# Reading a designed antibody interface on the Pseudomonas Rieske (2Fe-2S) protein

The surface this antibody covers is mostly loops, and it is strongly basic. One stretch runs from His56 and Arg58 through Gln59 to Pro60, Ser62 and Gly63. Beside it sit Leu74, Lys75 and His76, then Val91 to Lys94, with Arg36 contributed by a strand. So the binder faces positive charge, two histidines and a few small greasy spots. The structures and the binding outcomes below all come from a model; nothing here is measured.

Target, Rieske (2Fe-2S) protein: MNTAREVATDAPYIDVMAAADLPPGTQCVHVIGTRRVLLCHPQGQGIFAVSDMCPHARQPLSGGTMNGSSITCLKHGARFDLGNGQPLNGVCKKALQTFEIRIRDERIEVFLPVAP

Starting Fv, VH and VL: VH: EVQLQESGPSLVKPSQTLSLTCSVTGDSVSNNDWSWIRKFPGNKLEYMGYINDDGFLDYHPSLKSRISITRDTSKNQYYLQLNSVTTEDTATYYCASTLEGVWGAGTTVTVSS VL: DIVLTQSPATLSVTPGDSVSLSCRASQSVLTYLHWYQQKSHESPRLLIKYASERASGIPSRFSGSGSGTDFTLSINSVETEDFGMYFCQQSLKSPDTFGGGTKLEIK

Structure prediction before any mutation:
């Protein structure tokens, strides 16, 4: 049976979008339940999922500049690693929340534990 | 629910320091970003600056030499100081939560001899 | 500083009319554009955040659209409580800035 993506949306993995619809160099915001999740596909890198909330500026991170595996918030220039959320410059002390992803049947799925 | 209330003098003489207090309820002053905005006669709004939860300060460049925003977590308050005021600083002053867009009722300050 | 130009300065309408208020930014603010309503003797009230997201408790007759430099606040079937001042604000680049406002008044 190869409809595993539909049946294998294992709680808590959520099917979000086709991977082909997020080409390199692009980002896309998804609202899943009450969470805003930012998918990022920087040039030359894999796909990442992070919170769409800059922990420094407290506003959406979407539209931020991607460079390698990093994203920079446009407001004050806080820069974060997309893979582990760690701040990469001295602007912000707080880490960006990240989420695990997997690609199954050319779909991006995001791990979102405990969705009320 | 976040609520904010401004307090301070309604009249300040030129060259003095304007000092205002914002009292915050429904949230800790250390858990959010807090701003000061003023509305001039003629309905022009100016975003004066804010303090974030880590203490980072972002001031309007035209005010940077004379503005100070501080907070006191034990009183759950944050403050505006504006030094060397002139009659051009006459305005209604608001405190606000930056992200929620919740504003206090405002306090009108007149700068006059 | 990013300048926000609101037009028209005043809009006179009859309750039940549908209206659009314009805000133009001097450079792109992406979707970091917010709309406030302020009635006489009241504090500003957030209506729309991030160009198109209604704030909590805001009636569905209010909607926002736009990105980049051109933004619109739409009010379908204006009600008597909707008369007052409307301001746009950008939060993309410091310092945050406001438009000059549009007064919505009864005809």
């Amino acid at each position: 049976m190869n409809t595993a993506r539909e049946v294998a949306t294992d709680a808590p993995y959520i099917d979000v979008m086709a991977a082909a619809d997020l080409p390199p160099g692009t980002q896309c915001v998804h609202v899943i339940g009450t969470r805003r999740v930012l998918l990022c596909h920087p040039q030359g890198q894999g796909i990442f999922a992070v919170s769409d909330m800059c922990p420094h500026a407290r506003q959406p991170l979407s539209g931020g500049t991607m460079n390698g595996s990093s994203i920079t918030c446009l407001k004050h220039g806080a820069r974060f690693d997309l893979g582990n959320g760690q701040p990469l410059n001295g602007v912000c002390k707080k880490a960006l929340q990240t989420f695990e992803i997997r690609i199954r049947d050319e779909r991006i799925e995001v791990f979102l534990p405990v969705a009320p | 629910e976040v609520q904010l209330q401004e307090s301070g003098p309604s009249l300040v003489k030129p060259s003095q320091t304007l000092s205002l207090t914002c009292s915050v309820t429904g949230d800790s002053v250390s858990n959010n970003d807090w701003s000061w905005i003023r509305k001039f006669p003629g309905n022009k709004l100016e975003y004066m600056g804010y303090i974030n939860d880590d203490g980072f300060l972002d001031y309007h460049p035209s005010l940077k030499s004379r503005i100070s925003i501080t907070r006191d977590t034990s009183k759950n308050q944050y403050y505006l100081q504006l030094n060397s005021v002139t009659t051009e600083d006459t305005a209604t002053y608001y405190c606000a939560s930056t992200l929620e867009g919740v504003w206090g009722a405002g306090t009108t300050v007149t700068v006059s001899s | 500083d990013i300048v926000l130009t609101q037009s028209p300065a005043t809009l006179s309408v009859t309750p039940g009319d549908s209206v659009s208020l314009s805000c133009r930014a001097s450079q792109s603010v992406l979707t970091y554009l917010h709309w406030y309503q302020q009635k006489s003797h009241e504090s500003p009230r957030l209506l729309i955040k991030y160009a198109s997201e209604r704030a909590s408790g805001i009636p569905s007759r209010f909607s926002g659209s736009g990105s980049g430099t051109d933004f619109t606040l739409s009010i379908n079937s204006v009600e008597t409580e909707d008369f007052g001042m409307y301001f746009c604000q950008q939060s993309l680049k410091s310092p945050d800035t406001f438009g000059g406002g549009t007064k919505l008044e009864i005809k």

Residues are numbered sequentially along each chain, not by an antibody scheme. The reference is the best design so far, and each mutant is built on it.

## VH Asp33 to threonine, VH Asp54 to glycine

This mutant puts threonine in place of VH Asp33 (CDR-H1) and glycine in place of VH Asp54 (CDR-H2). Asp33 packs against the target's Arg58 and forms a salt bridge with it; Asp54 forms one with the target's Lys94.

Computed for the two swaps together: essentially unaltered binding to the target. The reference stays. The binder settles into a different pose, where Thr33 hydrogen-bonds to the backbone of target Lys93 and packs against that residue, while Gly54 only grazes Ala95. The new polar contact may offset the lost charge pairs.

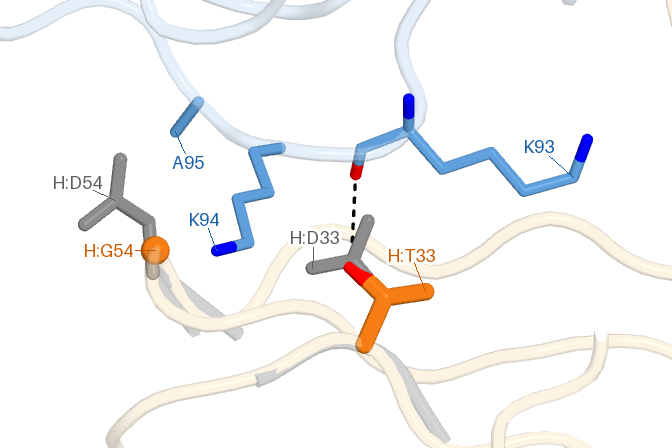
VH Asp33 to threonine and VH Asp54 to glycine near target Lys93, Lys94 and Ala95, with the old binder laid onto the new pose; old side chains are gray, new ones orange and target residues blue. Only one of the repeated predictions is pictured each time, with dashes for its possible hydrogen bonds; a bond that most other predictions lack is treated as absent in the text.

## VH Asp33 to asparagine, VH Asp58 to asparagine

Here asparagine replaces both VH Asp33 and VH Asp58 (CDR-H2). Asp33 has its salt bridge to target Arg58, and Asp58 hydrogen-bonds to and packs on target His76.

The model says this pair weakens the interface with the target, and by a wide margin. The reference stays. Neither asparagine gets a placement worth trusting. Asparagine is close to aspartate in size but carries no charge, so the likely cost is lost attraction to a basic surface. The pair doesn't show which position matters more.

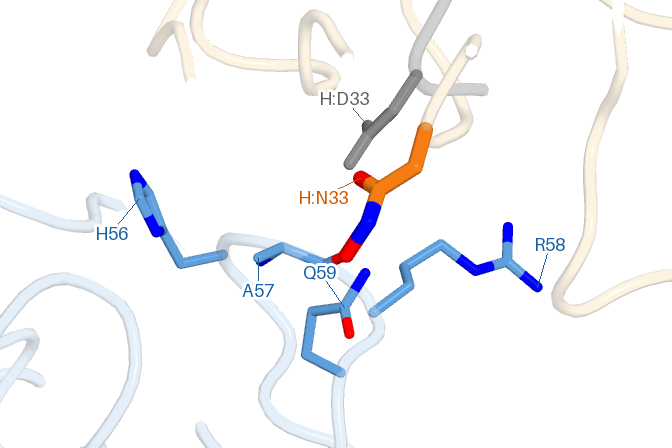
VH Asp33 to asparagine, with target His56, Ala57, Arg58 and Gln59 drawn.

## VL Ser91 to glutamine

A single swap: glutamine in place of VL Ser91 (CDR-L3). The serine hydrogen-bonds to target Gln59, and its backbone makes another hydrogen bond to target Lys75.

The binder with Gln91 is predicted to underperform the reference, which stays. The model can't place the new side chain with confidence. Glutamine is still polar but longer, so a poor fit in this version of the loop is a reasonable guess, though the contacts don't prove it.

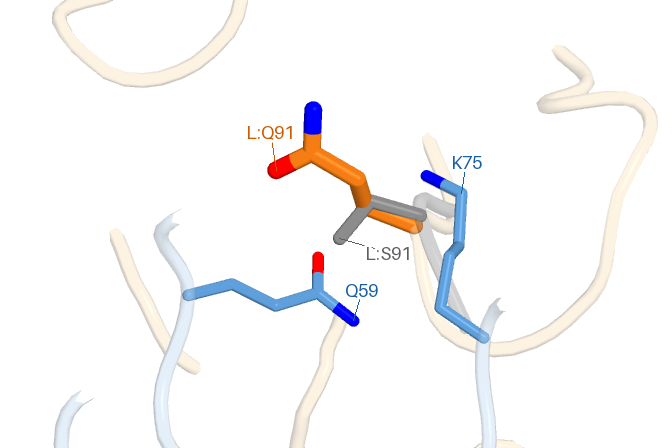
VL Ser91 to glutamine beside target Gln59 and Lys75, with the mutant laid onto the earlier design's pose.

## VH Tyr50 to phenylalanine, VL Tyr50 to lysine

Both chains have a Tyr50 in CDR2. The VH one, which makes only slight contact with target His76, becomes phenylalanine. The VL one, which packs on target Pro60, becomes lysine.

Binding is evaluated for the double swap, which is predicted to hurt binding badly. The reference stays, and neither new residue has a dependable position. Lysine gives up an aromatic ring and adds positive charge opposite a basic surface, so it is the likelier culprit, but the two swaps are never separated.

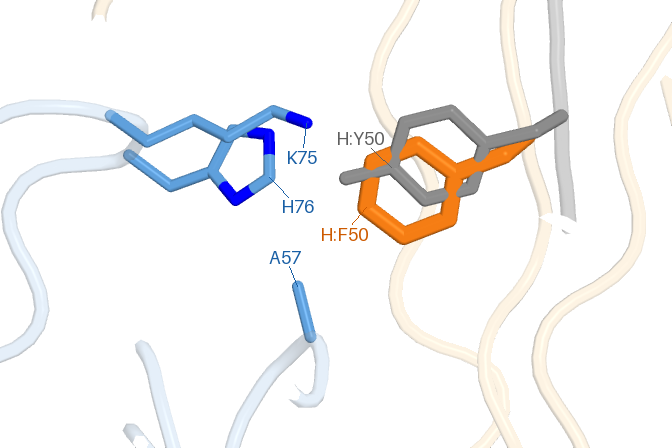
VH Tyr50 to phenylalanine, with target Ala57, Lys75 and His76 drawn.

## VL Leu30 to tyrosine, VL Ser91 to leucine

This mutant has tyrosine in place of VL Leu30 (CDR-L1), which brushes target Gly63, and leucine in place of VL Ser91, with its hydrogen bonds to target Gln59 and Lys75.

Computed for the pair: weaker binding to the target. The reference stays. The model is unsure where either new side chain goes. A leucine side chain can't hydrogen-bond to Gln59, which probably contributes, but Tyr30 may share the blame.

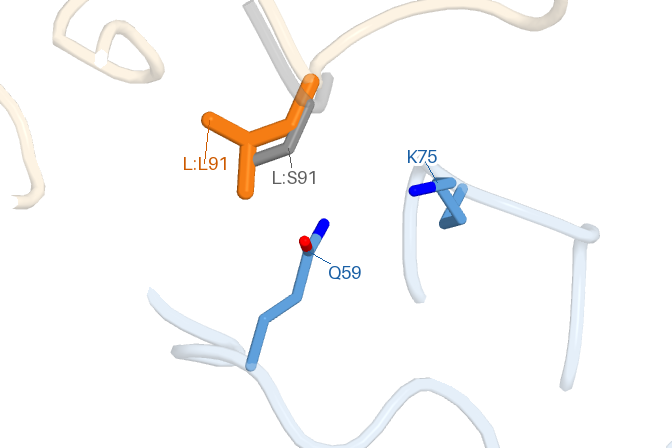
VL Ser91 to leucine beside target Gln59 and Lys75, with the mutant laid onto the earlier design's pose.

## VH Asp54 to glutamate, VH Asp58 to glycine

Glutamate replaces VH Asp54, the partner of target Lys94, and glycine replaces VH Asp58, which hydrogen-bonds to and packs on target His76.

The model says the combination weakens the interface with the target by a large amount. The reference stays, and both new residues lack a reliable pose. Glutamate keeps the negative charge, whereas glycine has no side chain to offer His76, so position 58 looks like the more probable source of the loss.

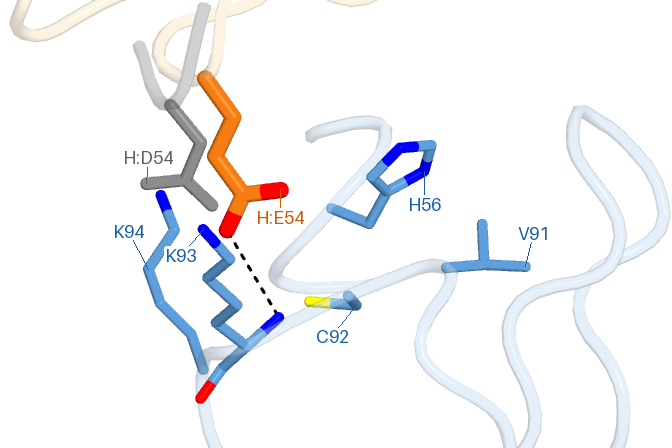
VH Asp54 to glutamate, with target His56, Val91, Cys92, Lys93 and Lys94 drawn.

## VH Asp58 to serine

Now position 58 is changed alone, with serine in place of VH Asp58 and its contacts to target His76.

The binder with Ser58 is expected to underperform the reference, which stays. Its contacts can't be read with any certainty. Serine can still hydrogen-bond, but it is smaller and uncharged, which suggests that the acid itself is useful beside this histidine.

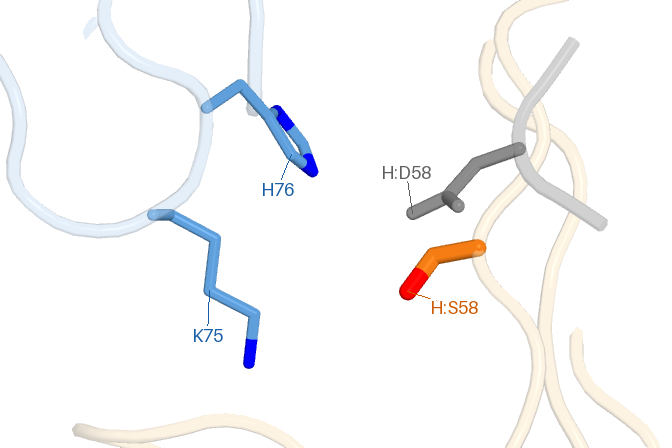
VH Asp58 to serine, with target Lys75 and His76 drawn.

## VH Asp54 to glutamate, VL Tyr32 to valine, VL Lys93 to phenylalanine

Three swaps arrive together. Glutamate replaces VH Asp54, which pairs with target Lys94. Valine replaces VL Tyr32 (CDR-L1), which packs on target Pro60. Phenylalanine replaces VL Lys93 (CDR-L3), which has no steady contact with the target.

Binding is evaluated for the trio, which is predicted to help binding, so this mutant becomes the new reference. Glu54 now hydrogen-bonds to the backbone of target Lys93 and Lys94 and packs on both. Val32 still packs on Pro60, and Phe93 packs on Leu74. Added nonpolar contact at Leu74 is one plausible reason, but the gain belongs to the three as a group.

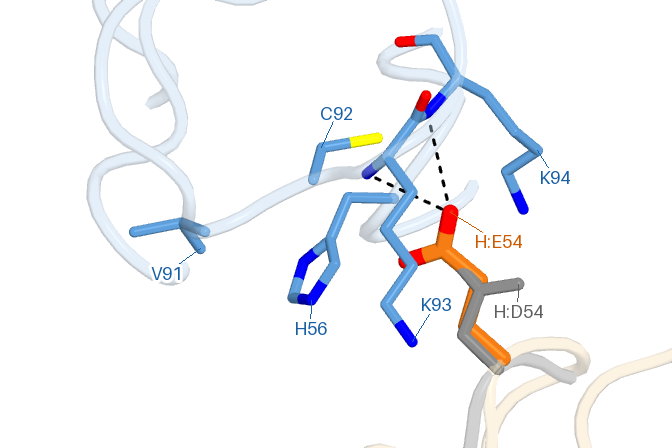
VH Asp54 to glutamate, with target His56, Val91, Cys92, Lys93 and Lys94 drawn.

## VH Asn32 to serine

Serine replaces VH Asn32 (CDR-H1), which lightly touches target Arg58.

Computed for this swap: nearly unaltered binding to the target. The reference stays. Ser32 makes no steady contact, and the neighboring Asp33 loses its salt bridge with Arg58 in the model. The contacts don't explain why that loss goes unpunished.

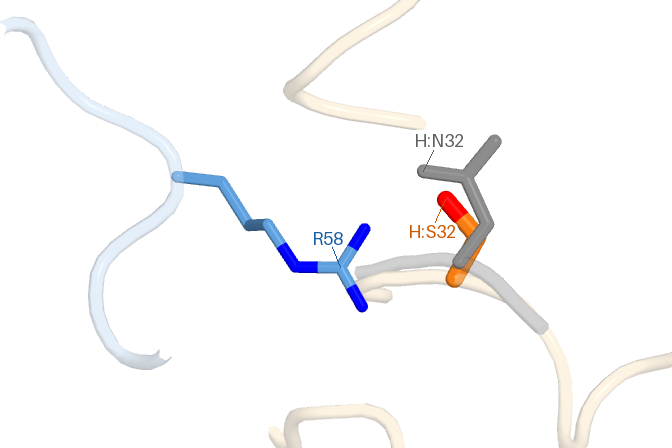
VH Asn32 to serine beside target Arg58.

## VH Phe56 to leucine, VL Tyr50 to aspartate, VL Glu53 to histidine

Leucine replaces VH Phe56 (CDR-H2), which packs on target His56 and His76. Aspartate replaces VL Tyr50, which packs on target Pro60. Histidine replaces VL Glu53 (CDR-L2), which forms a salt bridge with target Arg36.

The model says this trio weakens the interface with the target severely. The reference stays, and none of the three newcomers is placed convincingly. Two aromatic rings and one acid disappear at once; losing those contacts probably hurts, in proportions this mutant can't reveal.

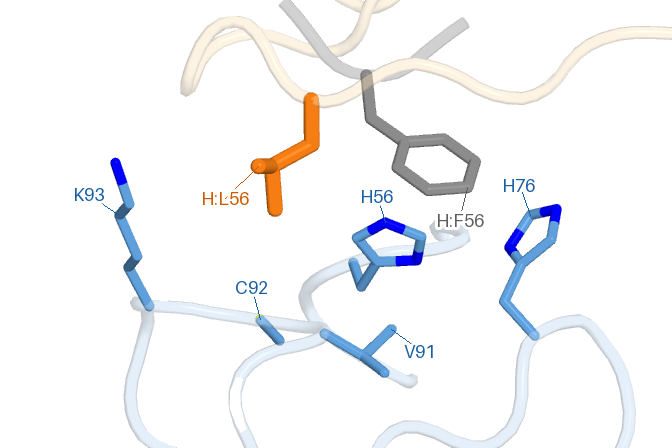
VH Phe56 to leucine, with target His56, His76, Val91, Cys92 and Lys93 drawn.

## VH Glu54 to aspartate, VL Val32 to tyrosine, VL Phe93 to valine

Aspartate and tyrosine return at VH 54 and VL 32, and valine replaces VL Phe93. In the reference, Glu54 holds target Lys93 and Lys94, Val32 packs on Pro60, and Phe93 packs on Leu74.

The binder with these three swaps is predicted to underperform the reference by a wide margin. The reference stays, and the model commits to no clear position for any of them. Valine covers less nonpolar surface than phenylalanine, which may weaken the contact at Leu74, but the swaps are not tested singly.

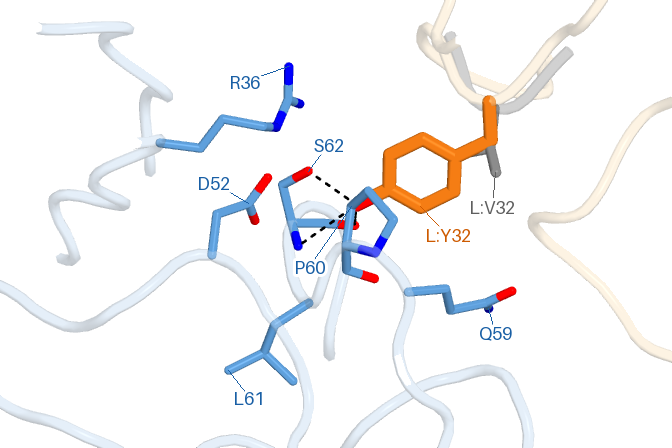
VL Val32 to tyrosine, with target Arg36, Asp52, Gln59, Pro60, Leu61 and Ser62 drawn.

## VH Phe56 to asparagine, VL Leu30 to lysine, VL Ser91 to threonine

Asparagine replaces VH Phe56, which packs on target His56 and His76. Lysine replaces VL Leu30, which skims Ser62, Gly63 and Leu74. Threonine replaces VL Ser91, bonded to Gln59 and Lys75.

Binding is evaluated for the trio, which is predicted to hurt binding heavily. The reference stays, with all three new side chains poorly resolved. Asparagine has no ring to lay against the two histidines, a likely part of the loss, though not an isolated one.

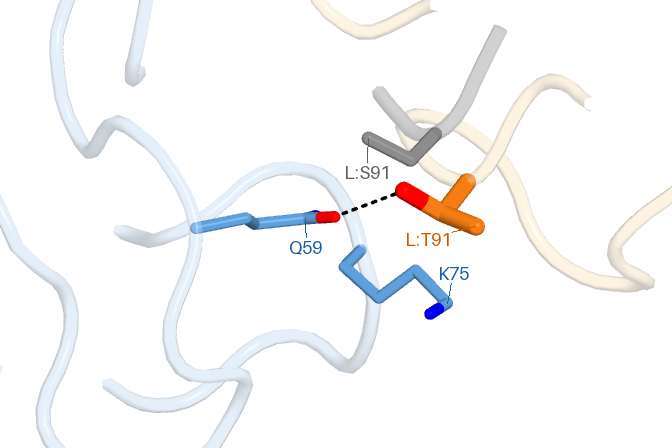
VL Ser91 to threonine beside target Gln59 and Lys75.

## VH Leu99 to valine, VL Leu92 to isoleucine

Valine replaces VH Leu99 (CDR-H3), which packs on target Met53 in the reference. Isoleucine replaces VL Leu92 (CDR-L3), which packs on target Leu74.

Computed for the pair: tighter binding to the target. This mutant becomes the new reference. Val99 packs on Arg58 instead of Met53, and Ile92 stays on Leu74. Both swaps preserve nonpolar character while changing shape, so a better fit is the natural inference, with credit shared.

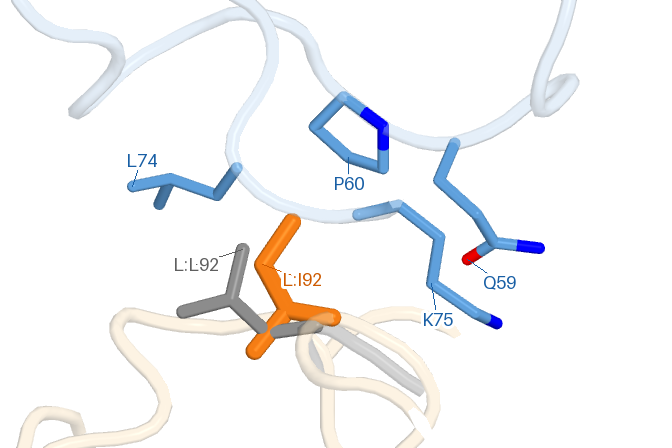
VL Leu92 to isoleucine, with target Gln59, Pro60, Leu74 and Lys75 drawn.

## VL Ser91 to glutamine, on the current reference

The glutamine swap comes round again, now in a binder that differs at VH 54 and 99 and at VL 32, 92 and 93. Ser91 still hydrogen-bonds to target Gln59, with its backbone bonded to Lys75.

The model says Gln91 strengthens the interface with the target this time, and the mutant becomes the new reference. Gln91 keeps both hydrogen bonds and also packs on Gln59, while VL Tyr50 gains a hydrogen bond to Gln59. The longer side chain probably fits the altered surroundings better; which earlier swap makes room is unknown.

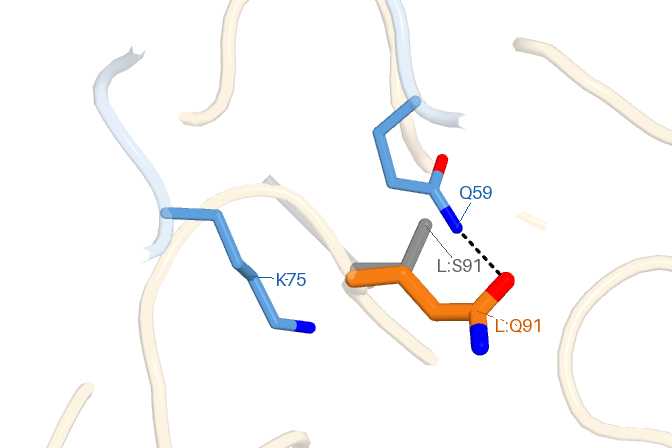
VL Ser91 to glutamine beside target Gln59 and Lys75.

## VH Asp33 to arginine, VH Val99 to leucine, VL Ser94 to glutamate

Arginine replaces VH Asp33, which forms a salt bridge with target Arg58. Leucine replaces VH Val99, which packs on the same arginine. Glutamate replaces VL Ser94 (CDR-L3), which lightly touches Lys75 and His76.

The binder with this trio is predicted to fall far short of the reference, which stays. No new side chain has a trustworthy pose. Arginine facing Arg58 sets like charge against like, the simplest explanation, though the other two swaps could add to it.

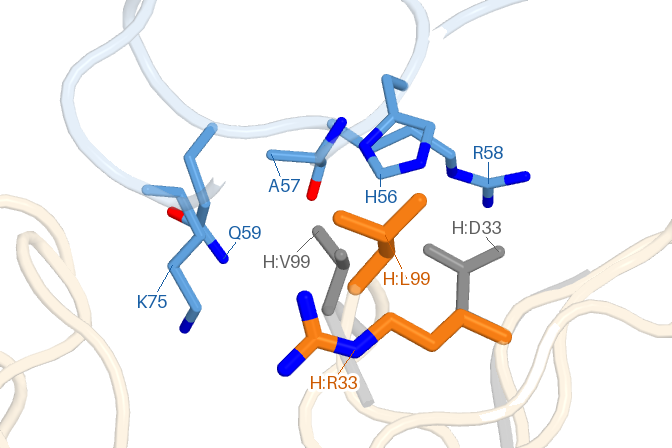
VH Asp33 to arginine and VH Val99 to leucine, with target His56, Ala57, Arg58, Gln59 and Lys75 drawn and the mutant laid onto the earlier design's pose.

## VH Phe56 to tyrosine

Tyrosine replaces VH Phe56, which packs on target His56 and His76.

Binding is evaluated for this swap, which is predicted to neither help nor hurt binding appreciably. The reference stays. Tyr56 packs on the same two histidines, so keeping the aromatic ring likely matters more here than the added hydroxyl.

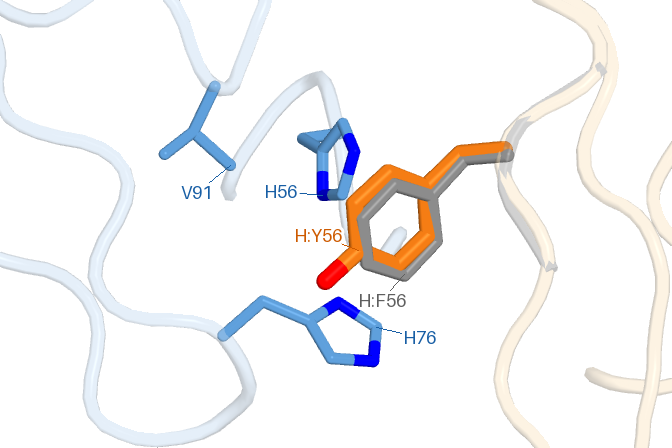
VH Phe56 to tyrosine, with target His56, His76 and Val91 drawn.

## The best design

The overall best is the mutant that gained VL Gln91 on the later reference. It also carries VH Glu54 and Val99 and VL Val32, Ile92 and Phe93. It is predicted to bind far better than the start, with moderate confidence in its modelled interface.

Final Fv, VH and VL: VH: EVQLQESGPSLVKPSQTLSLTCSVTGDSVSNNDWSWIRKFPGNKLEYMGYINDEGFLDYHPSLKSRISITRDTSKNQYYLQLNSVTTEDTATYYCASTVEGVWGAGTTVTVSS VL: DIVLTQSPATLSVTPGDSVSLSCRASQSVLTVLHWYQQKSHESPRLLIKYASERASGIPSRFSGSGSGTDFTLSINSVETEDFGMYFCQQQIFSPDTFGGGTKLEIK

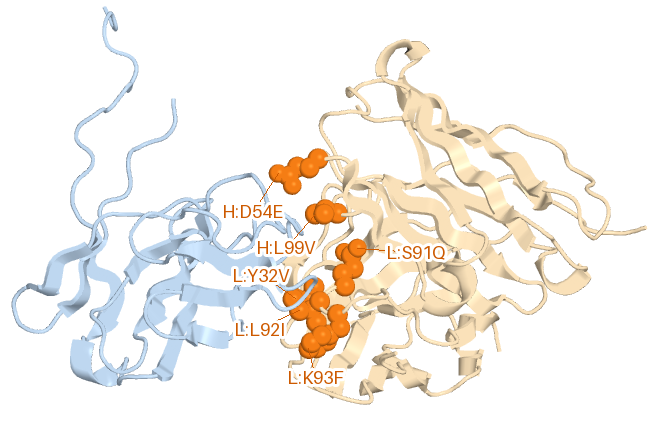
The whole final complex, with the target pale blue, the binder pale orange and the side chains that differ from the start shown as orange spheres.

## What this target wants from a binder

The predictions favor acids against the basic patches. VH Asp33 faces Arg58, VH Asp53 and Glu54 face Lys94, and VL Asp96 faces Lys75; Asp53 and Asp96 are never varied. Asp33 isn't strictly essential, since threonine holds level in a shifted pose, but arginine there appears only in a heavy loss. Glutamate at VH 54 belongs to a winning trio and also to a losing pair, so its own value is unsettled.

VH 58 favors aspartate beside His76: serine alone costs binding, and asparagine and glycine appear only in worse combinations. VH 56 wants an aromatic ring against the two histidines, and phenylalanine and tyrosine serve equally.

On the light chain, nonpolar side chains at VL 32, 92 and 93 suit Pro60 and Leu74, and Tyr50 is best left alone. VL 91 wants a polar side chain for Gln59, but glutamine beats serine only in the later background, so retest a failed swap once its neighbors change. A compact valine at VH 99 looks favorable, though only in company.

Avoid adding positive charge to this face, stripping the acid from VH 58, or trading away the ring at VH 56.